Fitting a helical minibinder to a DUF2383 domain

A protein surface that mixes charge with grease poses a double problem. A binder must cover the nonpolar side chains while giving the charged groups among them either a partner or access to water. The target here, a DUF2383 domain-containing protein from unclassified Eubacteriales, presents such a surface: a largely helical face rich in aspartate and glutamate, dotted with lysines and hydrophobic residues.

The target sequence is: MVKKMIEMDENKNMYETLKFLLEDLTKQSNDIKNAYKHMYDNCKEYDKEIFQRMYTNGVKHYKMLKELLNTLYKMDYNDENETIKSYKKYDAEKCIMDTYDILDDYTKLYTNIEGKDIYKDMIFEIIQDLQKNISMLNLVYMGEE

The starting binder, 63 residues long, is: SRREEDREIAARLRVASTEELENLRESLQGRIVEAIETGASIEEIRFLKRVLFATLDILNERR

Folding the sequences together gives this model.
């Protein structure tokens, strides 16, 4: 199978834009992973397993995206520039909203990213995981009422 | 509503030529980078990304 991404890079501007968007998504995946860790640290005991699972998957997703940047765009993602966000008044509702926002970005990138089906399958797996996260977060939210 | 905004964004973009959309794509990428670096609101940055993705969708349809 020919490396279609390199040959199709004769439209260099589109290639650079998709690389930028995947890089941005990689940063967002680290941010949401850290948000889930924050929720784990601050939630009630009976919600701890939910956020532990979400955090564990978030770590996996972040690693998968860094690897995808390297595979598709020859980019070594620079972890050294990552900053730790402050989570003032961060509750389940805000976490739901942030999860929907990143899910939307994954979905839109999925339809635009080119390459082997295996790479699209990786993004689709993350999309499915995020949909499950929203379901679990809604259980947490309802329990807080 | 976000859905109504998304429909209006797409409608405006669909009347533009492919050359205009290619220029917009590059401009939007630069504007998003600048917005992030200057600490613009999350809502502003998200709007710019929505326009960029809509631009990409239309360009892909025209290929």
């Amino acid at each position: 199978m020919v490396k279609k991404m390199i040959e199709m890079d004769e439209n260099k501007n589109m290639y650079e834009t998709l690389k930028f968007l995947l890089e941005d998504l990689t940063k967002q995946s680290n941010d949401i992973k850290n948000a889930y860790k924050h929720m784990y640290d601050n939630c009630k005991e009976y919600d701890k397993e939910i956020f532990q699972r979400m955090y564990t998957n978030g770590v996996k997703h972040y690693k998968m995206l860094k690897e995808l940047l390297n595979t598709l765009y020859k980019m070594d993602y620079n972890d050294e520039n990552e900053t730790i966000k402050s989570y003032k008044k961060y509750d389940a509702e805000k976490c739901i909203m942030d999860t929907y926002d990143i899910l939307d970005d994954y979905t839109k990138l999925y339809t635009n990213i080119e390459g082997k089906d295996i790479y699209k399958d990786m993004i689709f797996e993350i999309i499915q995981d995020l949909q499950k996260n929203i379901s679990m977060l809604n259980l947490v939210y309802m329990g807080e009422e | 509503s976000r859905r109504e905004e998304d429909r209006e964004i797409a409608a405006r973009l669909r009347v533009a030529s492919t050359e205009e959309l290619e220029n917009l794509r590059e401009s939007l990428q630069g504007r998003i980078v600048e917005a992030i670096e200057t600490g613009a609101s999350i809502e502003e940055i998200r709007f710019l990304k929505r326009v960029l993705f809509a631009t990409l969708d239309i360009l892909n349809e025209r290929r």

Nothing here rests on measurement; every structure and every effect on binding is a prediction. The starting binder has no reliably modelled position on the target. Each variant is built on, and compared with, the best design so far, called the parent sequence.

The first variant changes the binder's glutamine 29 to lysine and phenylalanine 53 to proline. The predicted verdict is that binding worsens. Neither design docks convincingly, so no contacts explain the difference, although proline generally disrupts a helix and position 53 lies within the third. Both edits are dropped.

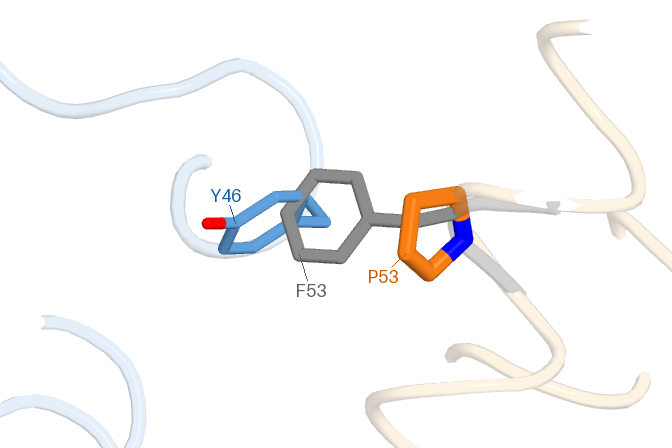
Phenylalanine 53 to proline near the target's Tyr46, with the old binder laid onto the new pose; old side chains are gray, new ones orange and target residues blue. Here and below, any dashes link polar atoms that lie close in one sampled model; some don't hold up in repeat predictions, and the text doesn't count them.

Changing glutamate 26 to arginine, in the second helix, gives a variant predicted to far outperform the parent sequence. A definite binding arrangement appears, with the new arginine lying against the target's Glu10 and forming a salt bridge to it. The reversal probably turns a repulsion into an attraction. This variant becomes the parent sequence.

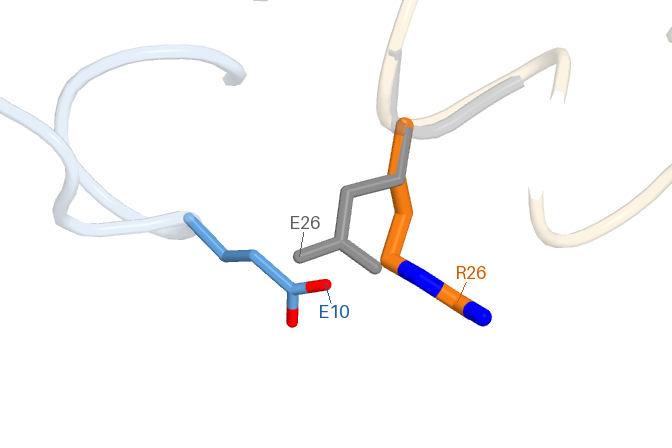
Glutamate 26 to arginine beside the target's Glu10, with the old binder laid onto the new pose.

What glutamine 29 to isoleucine does to predicted binding is weaken it greatly. The glutamine rests on the target's Met14 and Thr17, with a backbone hydrogen bond to Thr17, whereas the variant has no dependable placement. Isoleucine branches close to the backbone and may fit this spot poorly. Glutamine stays.

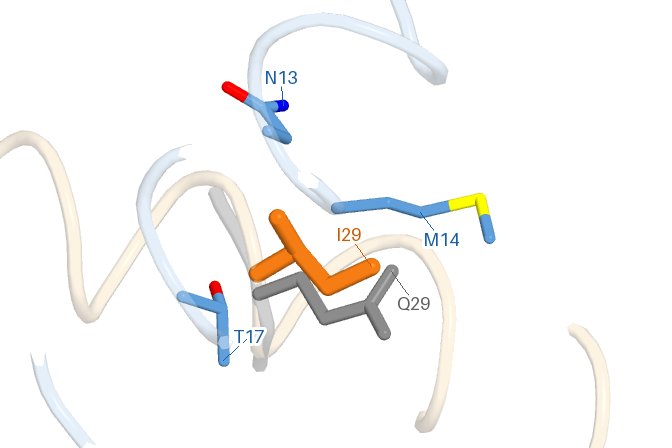
Glutamine 29 to isoleucine, laid onto the earlier pose, with the target's Asn13, Met14 and Thr17.

Lysine 49 to arginine with aspartate 57 to glutamate, both in the third helix, counts as a heavy loss for modelled binding. In the parent sequence, Lys49 lies on the target's Leu21 and pairs with its Asp24 and Asp105, while the binder's Asp57 forms a salt bridge to the target's Lys108 and a hydrogen bond to its Asn112. The variant no longer docks reliably and is discarded. Both edits preserve charge, so geometry may matter at one or both positions.

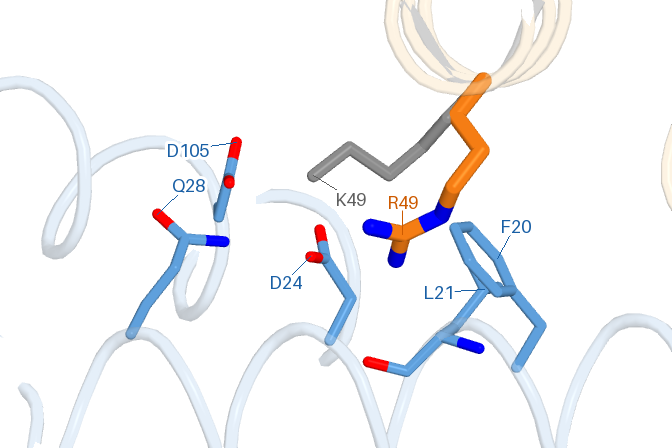
Lysine 49 to arginine, laid onto the earlier pose, near the target's Leu21, Asp24 and Asp105.

For aspartate 57 to histidine, the computed call is far worse. Histidine loses the salt bridge to the target's Lys108 and only grazes its Asn112. The binder slides: its Arg25 reaches the target's Asn13 and Thr17, but its Arg26 leaves Glu10. The aspartate, which is retained, appears to help hold the whole binder in register.

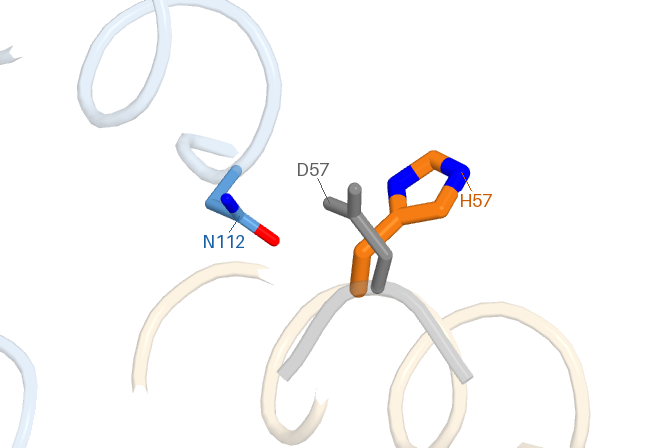
Aspartate 57 to histidine near the target's Asn112, with the old binder laid onto the new pose.

With phenylalanine 53 to tyrosine and aspartate 57 to tyrosine, predicted binding worsens sharply. The phenylalanine nestles among the target's Leu21, Lys108, Leu109 and Ile113, and its replacement misses Ile113. Tyrosine at 57 has a backbone hydrogen bond to the target's Asn112 but no salt bridge, and the binder sits differently. Either edit could be responsible, and neither is kept.

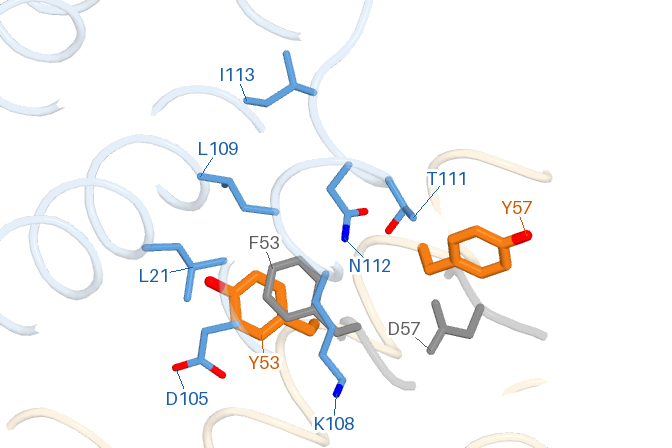
Phenylalanine 53 and aspartate 57, each changed to tyrosine, with the target's Leu21, Lys108, Leu109, Asn112 and Ile113.

The variant with arginine 3 to methionine and arginine 26 to tyrosine is expected to fall far short of the parent sequence. These arginines pair with the target's Asp101 and Glu10 respectively, and neither replacement finds a lasting contact. The binder shifts, also losing packing on the target's Asn13 and Phe20. The pair is rejected without showing which arginine matters more.

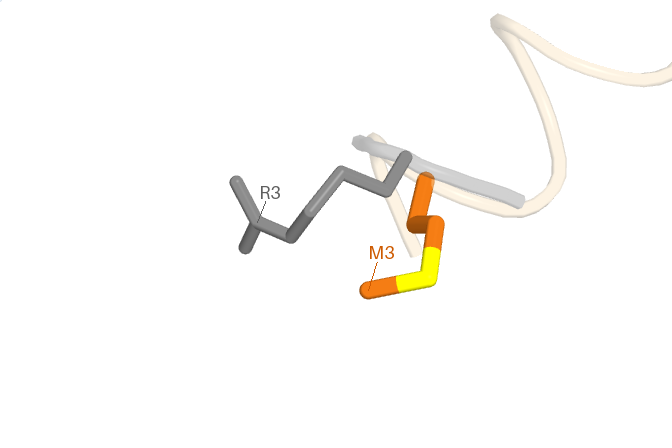
Arginine 3 to methionine, with the old binder laid onto the new pose and no target residue close enough to draw.

Arginine 26 to asparagine, made alone, greatly weakens predicted binding. The arginine's hold on the target's Glu10 is gone, and with it any trustworthy docking. Since a neutral residue does not suffice, the earlier gain probably needs arginine's reach or positive charge as well as the removal of glutamate. Arginine stays.

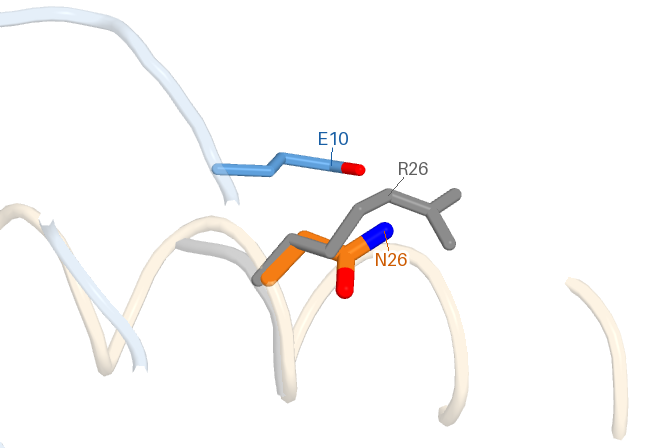
Arginine 26 to asparagine, laid onto the earlier pose, beside the target's Glu10.

Isoleucine 45 to lysine with asparagine 60 to arginine rates as a win for modelled binding. The lysine covers the target's Phe20 as isoleucine does, and the binder's Ile32 now joins it. The arginine trades asparagine's hydrogen bonds to the target's Asn112 and Thr111 backbone for packing on Thr111. Added positive charge may suit this acidic target, though neither edit can claim the gain alone. Both enter the parent sequence.

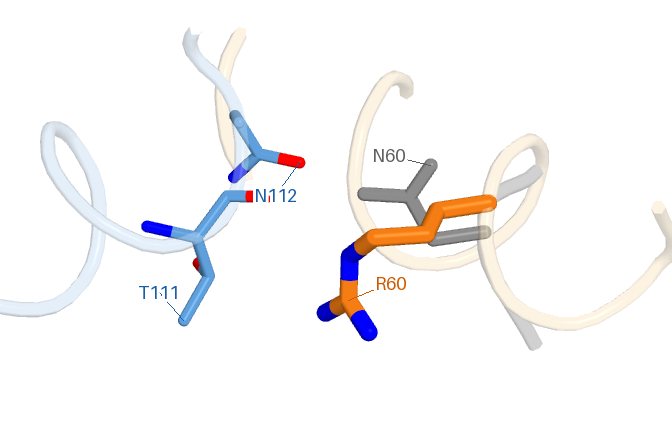
Asparagine 60 to arginine beside the target's Thr111 and Asn112.

For arginine 2 to aspartate with aspartate 57 to glutamate, the predicted call is worse. The arginine, in the first helix, lies on the target's Asp101 and pairs with its Asp104 and Asp105; aspartate makes no stable contact there. The longer acid at 57 loses the target's Lys108 and merely brushes its Asn112. Relieving the close approach of the binder's Asp6 to the target's Asp104 evidently does not compensate, and both edits are dropped.

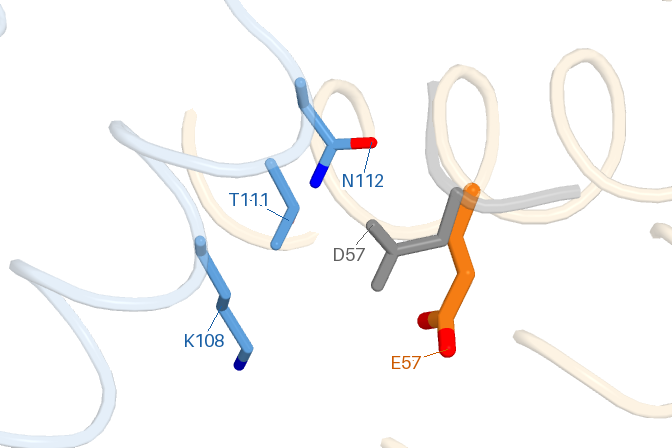
Aspartate 57 to glutamate with the target's Lys108, Thr111 and Asn112.

When valine 33 goes to glutamine and leucine 56 to valine, computed binding worsens greatly. Valine at 33 touches the target's Asn13 and Glu16, but glutamine keeps only Glu16. Position 56 still meets the target's Asn112. Packing on its Glu10, Met14 and Leu109 is lost elsewhere, suggesting that one or both edits unseat the helices. The parent sequence stands.

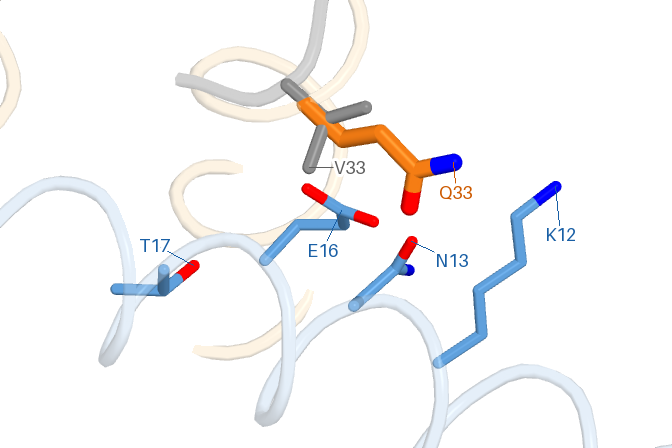
Valine 33 to glutamine near the target's Lys12, Asn13, Glu16 and Thr17.

Lysine 49 to arginine and aspartate 57 to glutamate, now made on the newer parent sequence, are predicted to underperform it by a wide margin. Arginine keeps the lysine's contacts with the target's Leu21, Asp24 and Asp105, while glutamate loses the Lys108 salt bridge. Packing on the target's Met14, Leu109 and Thr111 also lapses. Suspicion falls on the glutamate, though it is not tested alone, and neither edit is kept.

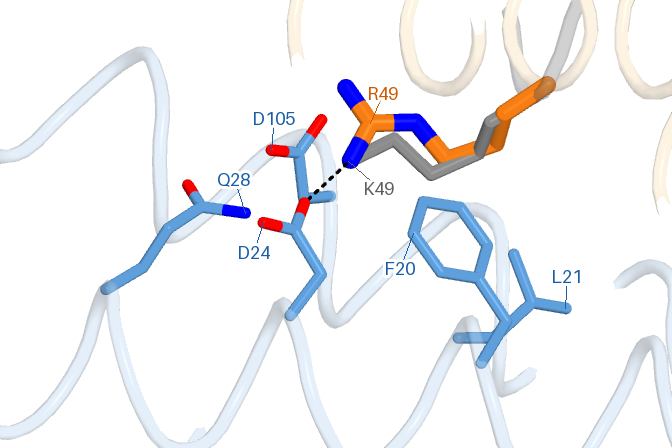
Lysine 49 to arginine among the target's Phe20, Leu21, Asp24, Gln28 and Asp105.

Valine 51 to asparagine leaves predicted binding essentially as it is. Neither side chain at this third-helix position engages the target consistently, which probably explains the indifference. Valine remains.

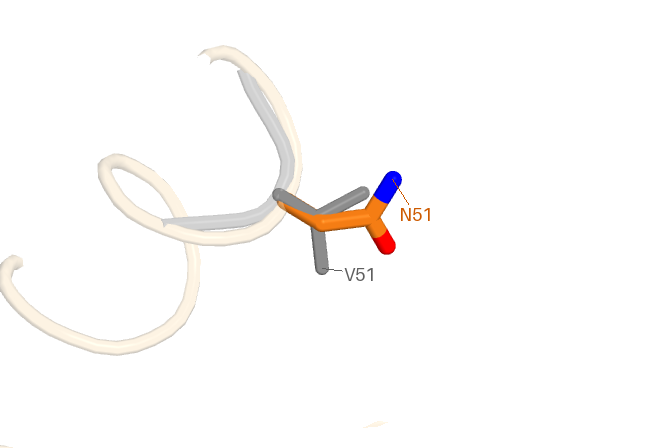
Valine 51 to asparagine, with no target residue close enough to draw.

Glutamine 29 to leucine with isoleucine 36 to valine counts as a gain for modelled binding. Leucine keeps the contacts with the target's Met14 and Thr17, including the backbone hydrogen bond, and adds Asn13. Valine still touches the target's Phe20, while the binder's Ile32 moves from Phe20 to Thr17 and its Arg60 stops packing on Thr111. Leucine branches farther out than isoleucine and may therefore fit position 29 better, but the two edits share the credit. Both join the parent sequence.

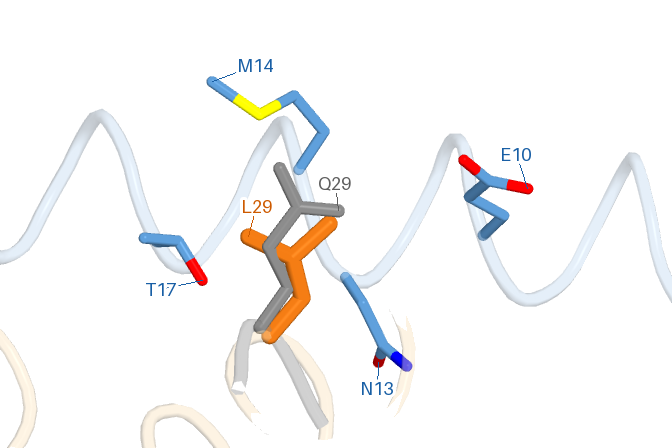
Glutamine 29 to leucine with the target's Glu10, Asn13, Met14 and Thr17.

For arginine 46 to glutamate with arginine 60 to glutamate, the computed call is worse. Position 46 exchanges a salt bridge to the target's Asp24 for an acid placed near both Asp24 and Asp105, a likely repulsion. Position 60 loses its hydrogen bond to the target's Asn112. Both arginines are retained.

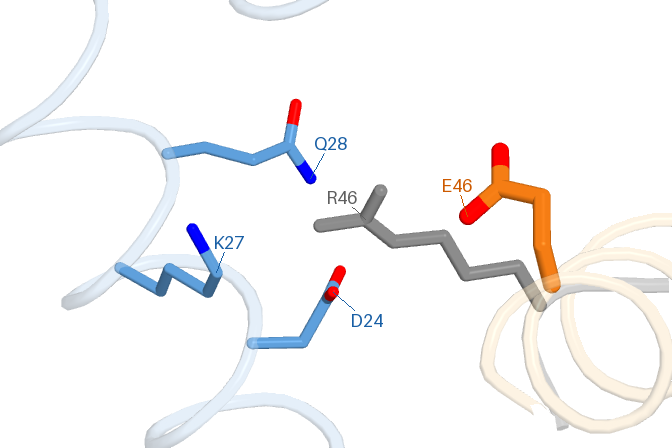
Arginine 46 to glutamate near the target's Asp24, Lys27 and Gln28.

With lysine 45 to leucine, predicted binding holds steady. Both side chains lie against the target's Phe20, and the binder's Arg3 picks up a contact with its partner's Met97. The ring seems to need only a stretch of hydrocarbon, which lysine's stem also supplies. The lysine stays.

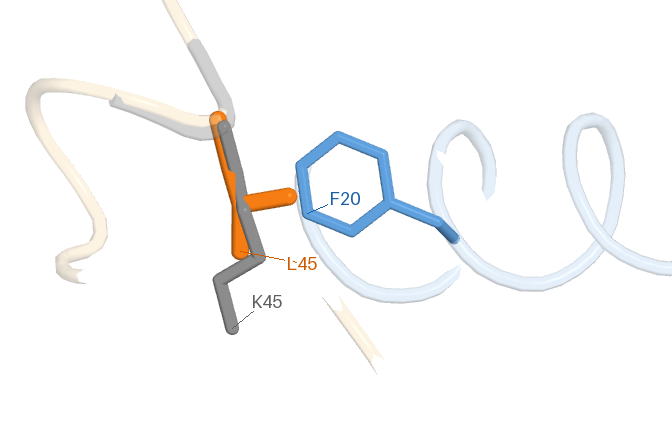
Lysine 45 to leucine against the target's Phe20.

Arginine 3 to isoleucine with valine 36 to tyrosine is expected to trail the parent sequence by far. Position 3 loses its packing on the target's Tyr100 and its salt bridge to Asp101. The tyrosine touches the target's Phe20 and gains a hydrogen bond to Asp24, but the binder's Ile42 and Lys45 both leave Phe20, perhaps crowded out by the larger ring. Neither edit is adopted.

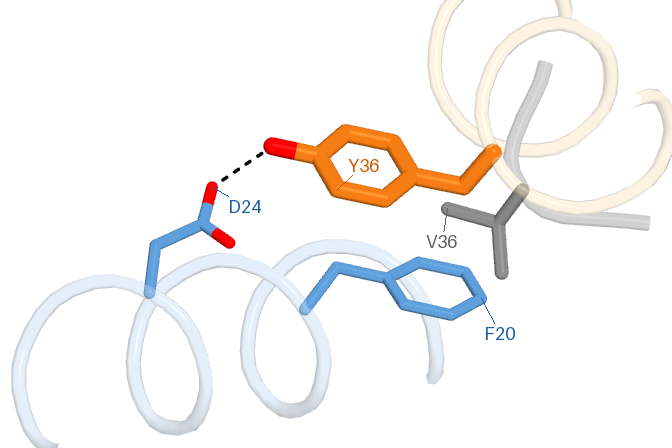
Valine 36 to tyrosine with the target's Phe20 and Asp24.

Arginine 60 to lysine leaves modelled binding about where it is. A hydrogen bond to the target's Asn112 gives way to one with the backbone of its Thr111, so either long, basic side chain appears able to find a partner. Arginine is kept.

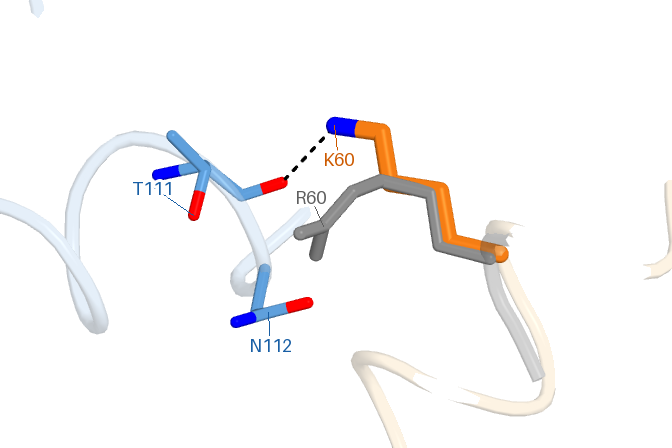
Arginine 60 to lysine beside the target's Thr111 and Asn112.

Arginine 3 to alanine rates as neutral for predicted binding, and is not carried forward. Alanine gives up the contacts with the target's Tyr100 and Asp101 at no evident cost, so that salt bridge seems dispensable. By inference, the earlier losses involving position 3 owe more to the accompanying tyrosines at binder positions 26 and 36.

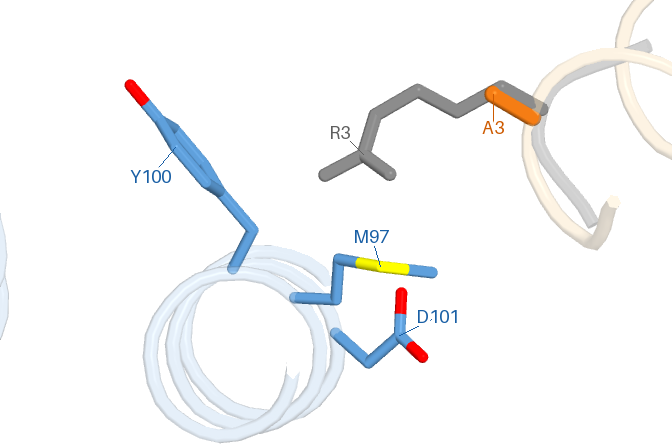
Arginine 3 to alanine near the target's Met97, Tyr100 and Asp101.

The best design carries glutamate 26 to arginine, glutamine 29 to leucine, isoleucine 36 to valine, isoleucine 45 to lysine and asparagine 60 to arginine. It is predicted to bind far better than the starting binder, through a confidently modelled interface.

Its sequence is: SRREEDREIAARLRVASTEELENLRRSLLGRIVEAVETGASIEEKRFLKRVLFATLDILRERR

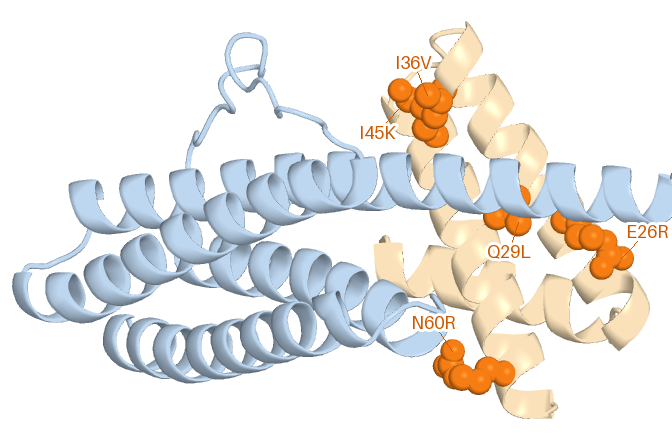
The final complex, with the target pale blue, the binder pale orange and side chains that differ from the start as orange spheres.

The predictions favor a binder that meets this target's acids with long, basic side chains. Binder Arg26 has the clearest support; in the final model it lies against the target's Glu10 while neighbouring Arg25 supplies the salt bridge. Binder Arg46 and Lys49 serve the target's Asp24, and Lys49 and Arg2 its Asp105. The favored exception is a short acid, binder Asp57, facing the target's Lys108 and Asn112.

Among these charges, the models favor closely fitted nonpolar residues: binder Leu29, Ile32 and Val33 along the target's Asn13 to Thr17, binder Val36, Ile42 and the stem of Lys45 around the target's Phe20, and binder Phe53 among the target's Leu21, Leu109 and Ile113. Binder positions 3, 45, 51 and 60 tolerate the single changes tried. The predictions argue against giving up arginine at 26 or aspartate at 57, against isoleucine at 29 and, less certainly because the edits come in pairs, against a bulky ring at 36 or acids at 2 and 46.